# A minibinder against a Sutterella HAD hydrolase

The binder covers a strand near the C-terminus of a Sutterella HAD hydrolase (family IB), along with a neighbouring patch of loops and helices. One binder strand pairs with the target strand, and the binder's first helix lies over its side chains.

Target sequence, possibly one domain of the protein: MAAFPLMLPGTSRPPKLVVFDLDHTLIACDATILWTEFLYEKKIVTDPIWRQYDRDMVKSYAKGVLDIRDFCRKHAGAFRSIPEEKLHALAQEFAKKKIAPLIFPDGKKWAKNALQANIPACVLSASAAFIVKPIAKLFGLTDAMGIELAFKDGFCTGEIVGIPTFQEGKVERLSQRLDEAGIGFEDVLFFTDSRNDLPLAERAGYTVCVNPDAVLESAARKNGWKVAEWKLSLRTQMTAQVDAKGVPETQTVRS

Starting binder, 65 residues: MTEAEKFQIVLDEKVDIAEEMFRIKLKDNLENGTPEEADPKKASYHLPFTFGGIKYTLTTSPDQQ

The two are predicted to dock like this:
């Protein structure tokens, strides 16, 4: 059993639970926005309104005035006519084909470190649970929390079931999970990029700020939280054009 | 310094630029782009440069895990 590489500050013990935000933390995108683009790629939607709803959400999110229930109702319109079984199959394809290339290697390594140390780890995201769960599996995580959306007669309604995993709702949903496990917030290691996660970040035993926004970065300085820069793995190839005969040579020069 | 050493210095600098520009382009495409531009498996950045009279093109793309 491998040792976990971080001890909770001011202690000599590892965390008892590792919690990851998803968007811009484990993956280099917003899963909700990319999901909408996937629906366009599949020709499931054509109306530009779905992109407009996403743009409005980004603006409201940045200002801290996002109405998450209103957004979920609007957003679900893009896939409301898809039977639940097909919707889950689409979410699995989306994770595999669109999200997998956007995984931060450092995030995957931290998830692996937790699993190898026999420390529970989960994803806790403001994205819809049916999108989050197959993405979490790419990290080897079966414990994943997202916004649960209601289904009626086998179709998504866009109505939120229970507490949305958003802002203070993340604290409440995680509290329920911690109570079930007999774990306190002081034993949680939390990874996030966003000011919107400050309610949870301030409750966790320790928070690592991954590529944080300016507000979260300022909070990290005040609270002594680590700031990490996570980057995608890239490959660069070089092609040389040597003469008019056009016989180019291509080689990988970094990966 | 040999010509090979000079080339490697230039190449490293150009690769750093290509990687930086790719990350900027990818972020913008994911937030604001068309579905084709947002496809990470199709995303790439091309950076031309010349050294010793030879034209080169660097192509940067996501590496598969």
């Amino acid at each position: 059993m491998a040792a976990f590489p971080l001890m909770l500050p001011g202690t000599s013990r590892p965390p008892k639970l590792v919690v990851f935000d998803l968007d811009h933390t484990l993956i280099a995108c917003d899963a909700t926005i990319l999901w909408t683009e996937f629906l366009y790629e599949k020709k499931i939607v054509t109306d530009p309104i779905w992109r407009q709803y996403d743009r409005d959400m980004v603006k409201s999110y940045a200002k801290g005035v996002l109405d998450i229930r209103d957004f979920c109702r609007k957003h679900a319109g893009a896939f409301r006519s898809i039977p639940e079984e097909k919707l889950h199959a689409l979410a699995q394809e989306f994770a595999k084909k669109k999200i997998a290339p956007l995984i931060f290697p450092d995030g995957k390594k931290w998830a692996k470190n937790a699993l190898q140390a026999n420390i529970p780890a989960c994803v806790l995201s403001a994205s819809a649970a049916f999108i989050v769960k197959p993405i979490a599996k790419l990290f080897g995580l079966t414990d994943a929390m997202g916004i649960e959306l209601a289904f009626k007669d086998g179709f998504c309604t866009g109505e939120i079931v229970g507490i949305p995993t958003f802002q203070e709702g993340k604290v409440e949903r995680l509290s329920q999970r911690l109570d079930e496990a007999g774990i306190g917030f002081e034993d949680v290691l939390f990874f996030t990029d966003s000011r919107n996660d400050l309610p949870l970040a301030e409750r966790a035993g320790y928070t690592v700020c991954v590529n944080p926004d300016a507000v979260l970065e300022s909070a990290a300085r005040k609270n002594g939280w680590k700031v990490a820069e996570w980057k995608l793995s890239l490959r660069t190839q070089m092609t040389a054009q040597v003469d008019a005969k056009g016989v180019p040579e291509t080689q990988t020069v970094r990966s | 310094m040999t010509e090979a050493e000079k080339f490697q210095i230039v190449l490293d600098e150009k690769v750093d630029i290509a990687e930086e520009m790719f990350r900027i382009k990818l972020k913008d495409n994911l937030e604001n782009g068309t579905p084709e531009e947002a496809d990470p498996k199709k995303a790439s950045y091309h950076l031309p440069f010349t050294f010793g009279g030879i034209k080169y093109t660097l192509t940067t793309s996501p590496d598969q895990q």

All binding calls rest on predicted interfaces, so structures and outcomes alike are computed, not measured. Each step makes one swap in the parent sequence, meaning the best design so far.

## 1. K55L

Binder K55, in the pairing strand, makes a backbone hydrogen bond with target Q241. With K55L, predicted binding is flat against the parent sequence. Leucine keeps the bond, which probably depends little on the side chain. The swap is not kept.

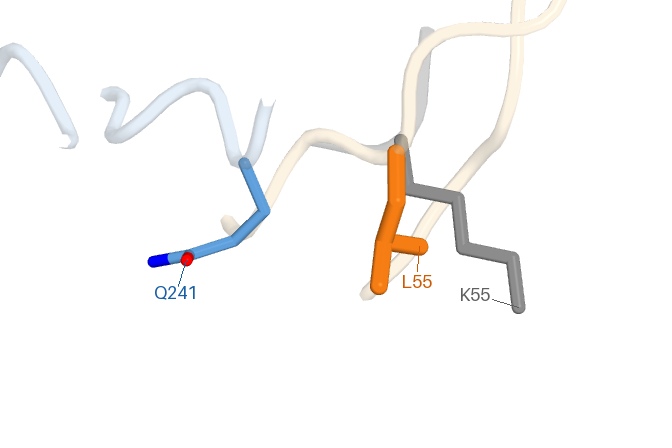
K55L beside target Q241, with the old side chain gray, the new one orange and target residues blue. Dashes in these pictures mark polar contacts in a single prediction; the description keeps to bonds found in a majority of the models.

## 2. S61G

Further along the strand, binder S61 pairs backbone to backbone with target R235. The S61G form is predicted to grip the target more tightly, and becomes the parent sequence. Glycine keeps the pairing. Elsewhere, binder P35 gains contact with target D54 and R55, while binder L30 leaves target L34 and L102. These shifts do not clearly explain the gain.

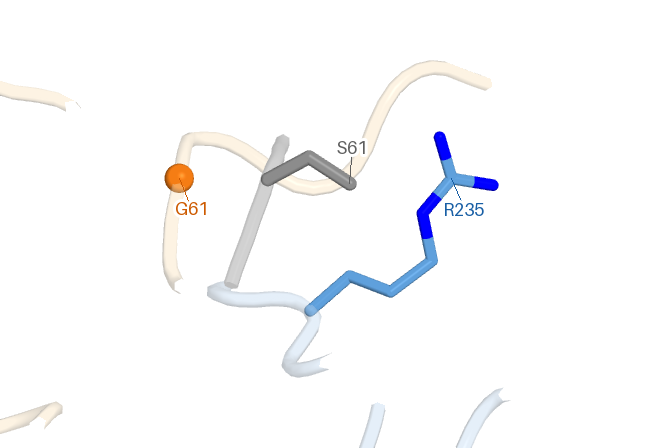
S61G beside target R235.

## 3. L11F

Binder L11, in the first helix, rests against target V253. The modelled affinity of L11F comes out behind the parent sequence, so leucine stays. Phenylalanine reaches target M238 as well as V253, but the ring may be too bulky to sit comfortably between them.

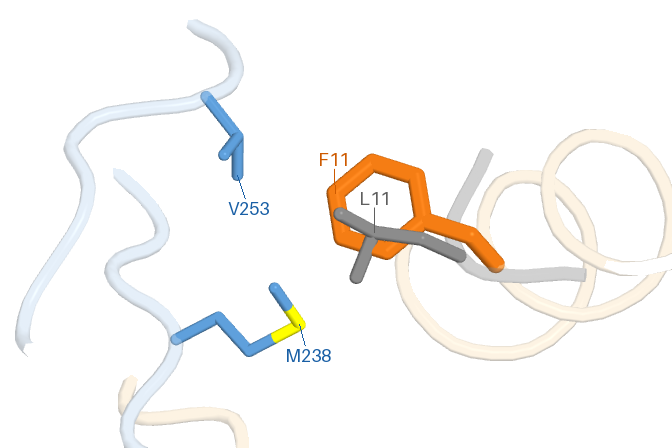
L11F with target M238 and V253.

## 4. T60V

In the strand, binder T60 touches target L234 and hydrogen-bonds to T236. The computed call for T60V is that binding is down, and the swap is dropped. Valine touches both residues but has no hydroxyl, and binder E19 bonds to target T236 instead. Binder P62 also loses target L102 and L232. Either the missing hydroxyl or this lost packing could contribute.

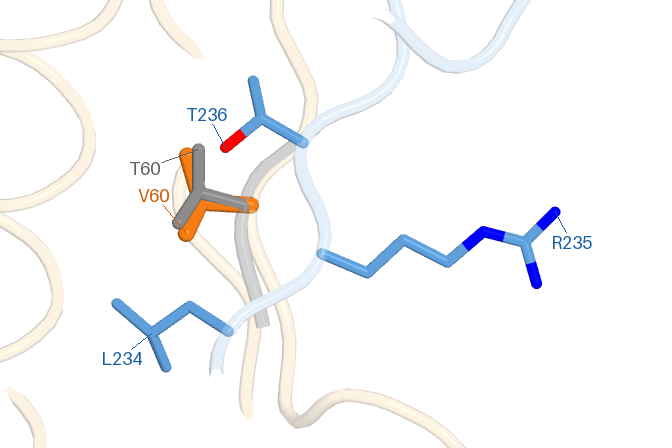
T60V with target L234, R235 and T236.

## 5. D63N

Just past the strand, binder D63 makes a backbone bond with target S233 and lies against S233, L234 and R235. In the prediction, D63N likely wins on binding, and it joins the parent sequence. Asparagine keeps these contacts and adds a hydrogen bond to S233. Its amide, which can donate as well as accept, plausibly suits this spot better than a carboxylate.

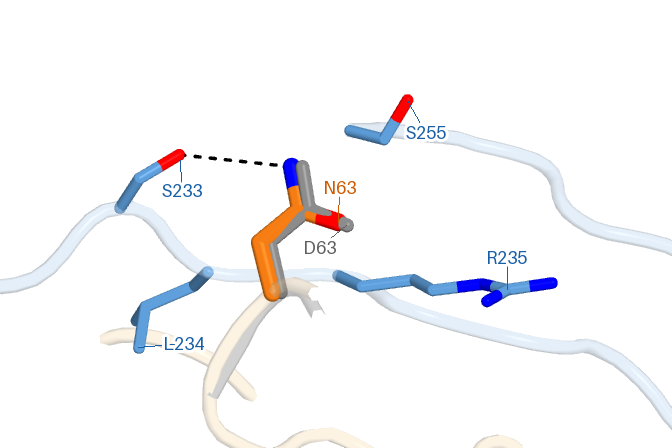
D63N with target S233, L234, R235 and S255.

## 6. T60R

Binder T60 still sits against target L234 and bonds to T236. With T60R, predicted binding is far down, and the swap is discarded. The variant cannot be placed reliably on the target, so its contacts are unknown. A long, charged side chain probably does not fit where the small threonine sits.

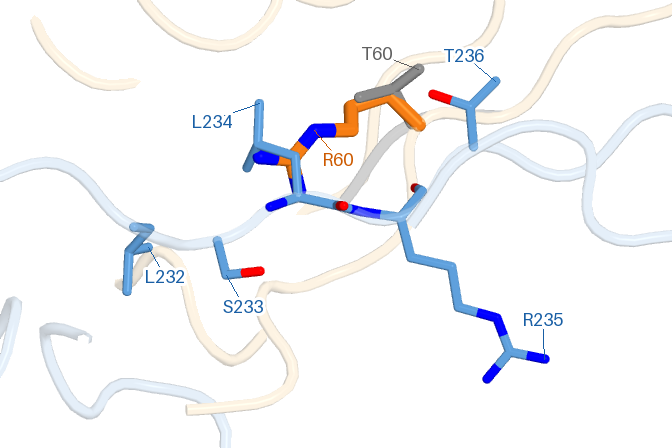
T60R laid onto the earlier design's pose, with target L232 through T236.

## 7. K41D

Binder K41, in a loop, touches target P101 and lies near the similarly charged K98. The K41D form is predicted to grip less tightly, so lysine stays. Aspartate forms a salt bridge with target K98, but loses P101 and sits near the negative target E41. The new repulsion and lost packing may outweigh the bridge.

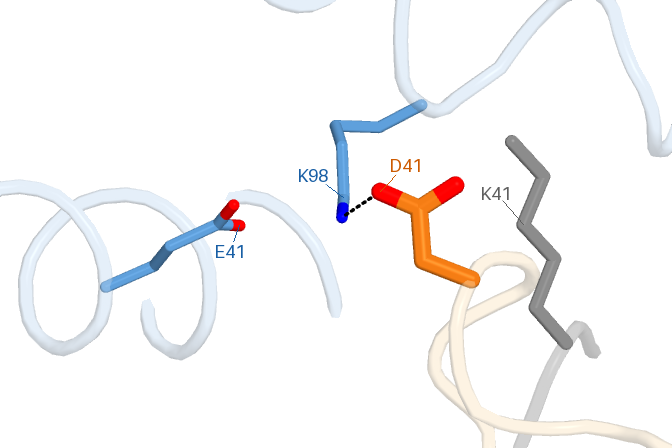
K41D with target E41 and K98, the old binder laid onto the new pose.

## 8. P62L

At the strand's end, binder P62 contacts target L102 and L232. The computed affinity of P62L comes out ahead, and the swap is carried forward. Leucine packs against target P101 and L232, and likely fills this nonpolar patch better. Nearby contacts shift too: binder L30 regains target L102, binder P40 meets target P101, and binder P35 moves to target Y40.

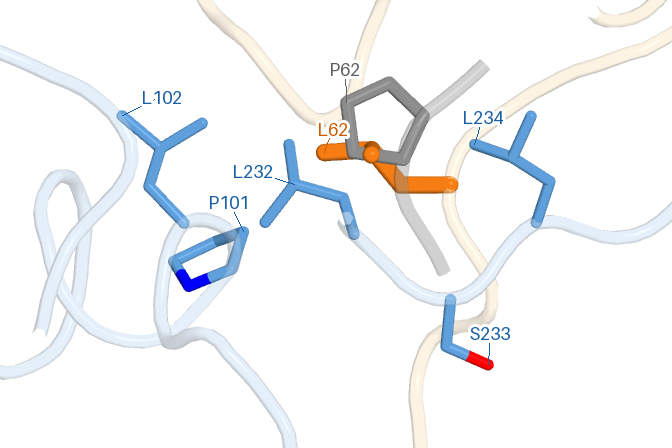
P62L with target P101, L102 and L232 through L234.

## 9. G61S

Binder G61 pairs through its backbone with target R235, and G61S restores the starting residue. The predicted call is that binding is flat, so glycine stays. Serine makes the same bond. The advantage of glycine in step 2 may depend on the neighbouring residues, both since changed.

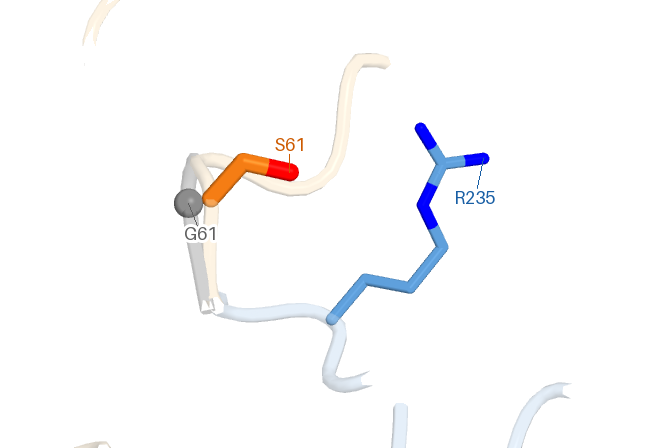
G61S beside target R235.

## 10. K41A

In the current parent sequence, binder K41 touches only target P101. K41A likely ties on modelled binding and is not adopted. Alanine still reaches P101. Read with step 7, this suggests that the positive charge is dispensable, while a negative one is unwelcome.

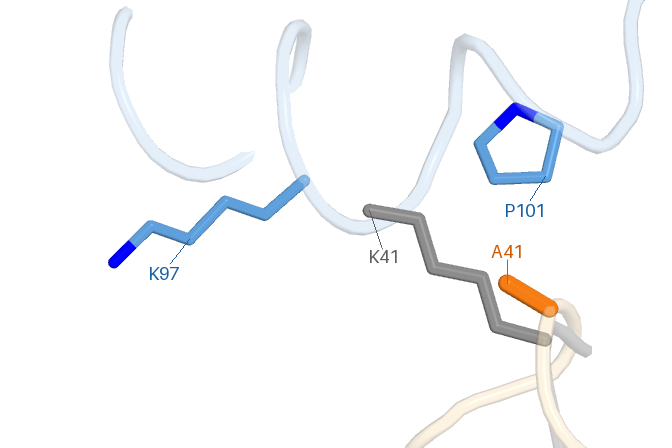
K41A with target K97 and P101.

## 11. F22L

From the first helix, binder F22 leans on target L234. With F22L, predicted binding is down, and phenylalanine stays. Leucine touches the same residue, so the contacts alone do not explain the loss. The larger ring may cover L234 more fully.

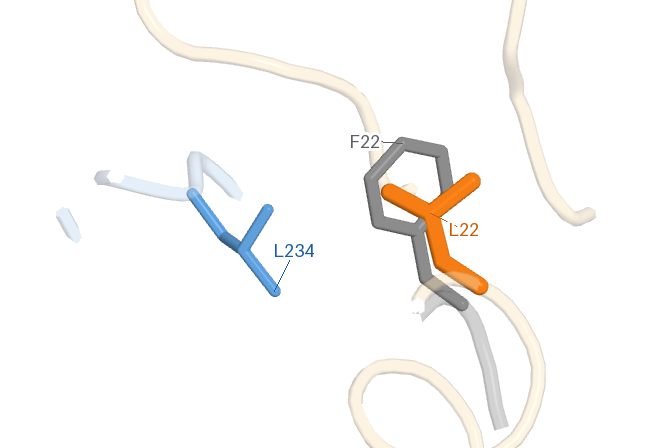
F22L beside target L234.

## 12. T60V

This swap returns in a parent sequence that now carries L62 and N63, where binder T60 still touches target L234 and bonds to T236. The T60V form is predicted to grip about as tightly, and threonine stays. As in step 4, valine touches both residues and binder E19 bonds to target T236. This time position 62 keeps its packing, so the earlier loss may owe more to that neighbour than to the hydroxyl.

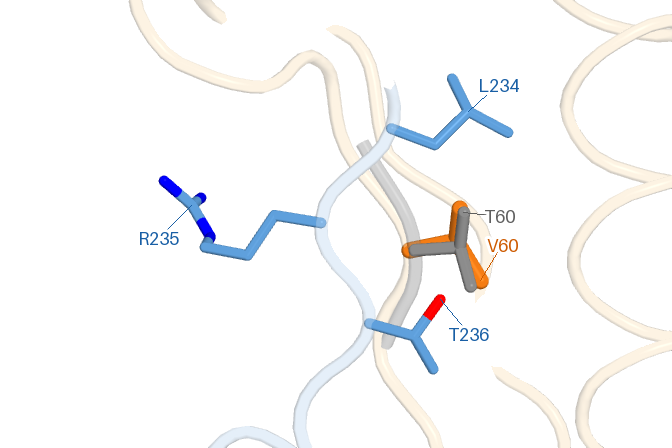
T60V with target L234, R235 and T236.

## 13. L11S

Binder L11 still contacts target V253. The expected affinity of L11S comes out even, leaving the parent sequence unchanged. Serine loses V253 and only grazes target M238, while binder E19 gains a bond to target T236 and binder L30 reaches target L34. Position 11 appears to tolerate shrinking better than added bulk.

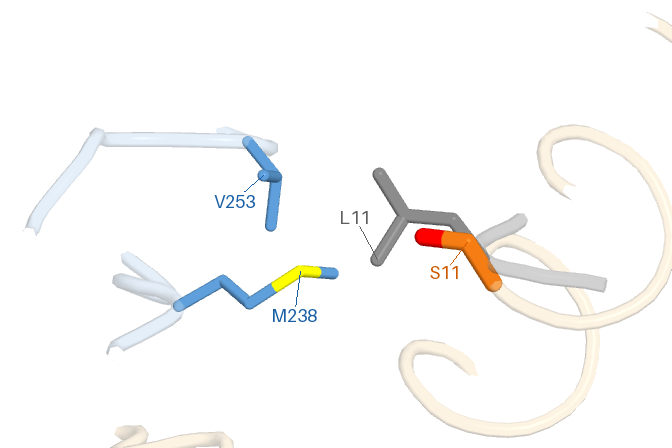
L11S with target M238 and V253.

## 14. L62K

Binder L62 lies against target P101 and L232. The computed call for L62K is that binding is down, so leucine stays. Lysine keeps P101 but loses L232, although binder N63 gains a bond to the backbone of target L234. A charged tip probably suits this nonpolar patch poorly.

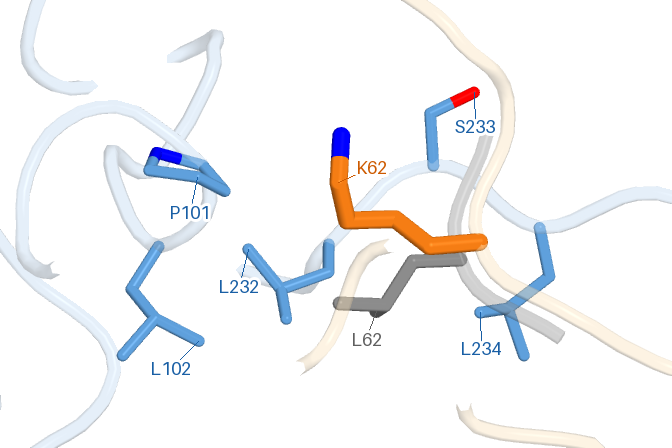
L62K with target P101, L102 and L232 through L234.

## 15. L58T

In the strand, binder L58 spans target T236 and M238. L58T likely ties on predicted binding and is not kept. Threonine touches only T236, but binder L11 now contacts target M238, which may compensate.

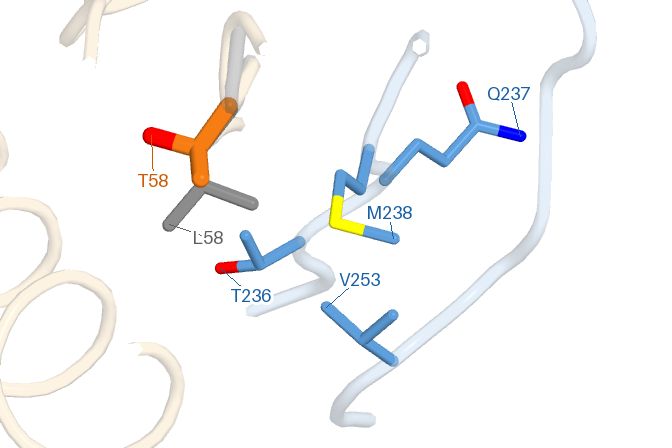
L58T with target T236, Q237, M238 and V253.

## 16. L30F

Late in the first helix, binder L30 meets target L102. With L30F, predicted binding is far down, and leucine stays. Phenylalanine touches target C29 and L34 as well as L102. The added contacts do not explain the drop, though the rigid ring may crowd this site.

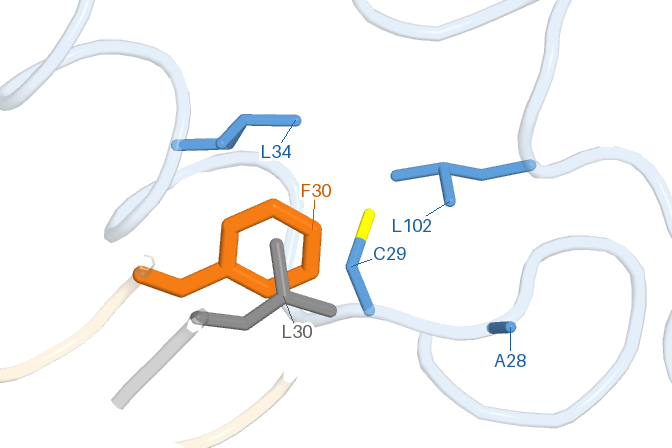
L30F with target A28, C29, L34 and L102.

## What this target wants

The best design carries S61G, P62L and D63N. It has a confidently modelled interface and is predicted to bind far better than the start.

Final sequence: MTEAEKFQIVLDEKVDIAEEMFRIKLKDNLENGTPEEADPKKASYHLPFTFGGIKYTLTTGLNQQ

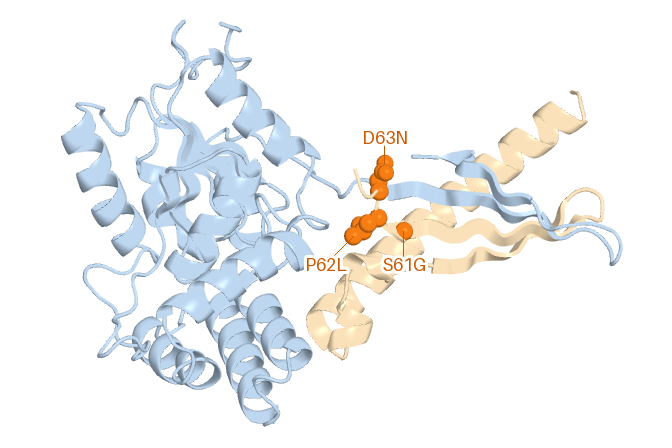
The final complex, with the target pale blue, the binder pale orange and the changed side chains as orange spheres.

The predictions favor a binder strand paired along target S233 to Q241 through the backbones of binder positions 55, 57, 59, 61 and 63. They prefer leucine at 62, against target P101 and L232, and asparagine at 63, bonding to target S233. Position 60 does best with a small side chain, threonine being the safer choice, and glycine at 61 does at least as well as serine.

On the binder helix, they favor phenylalanine at 22 over target L234 and leucine at 30 against target L102. Binder D16 and E19 form salt bridges with target R254, though neither is varied here.

Predicted binding tolerates smaller residues at binder positions 11, 41 and 58, and leucine at 55. The swaps to avoid are arginine at 60 and phenylalanine at 30 above all, then phenylalanine at 11, leucine at 22, aspartate at 41 and lysine at 62.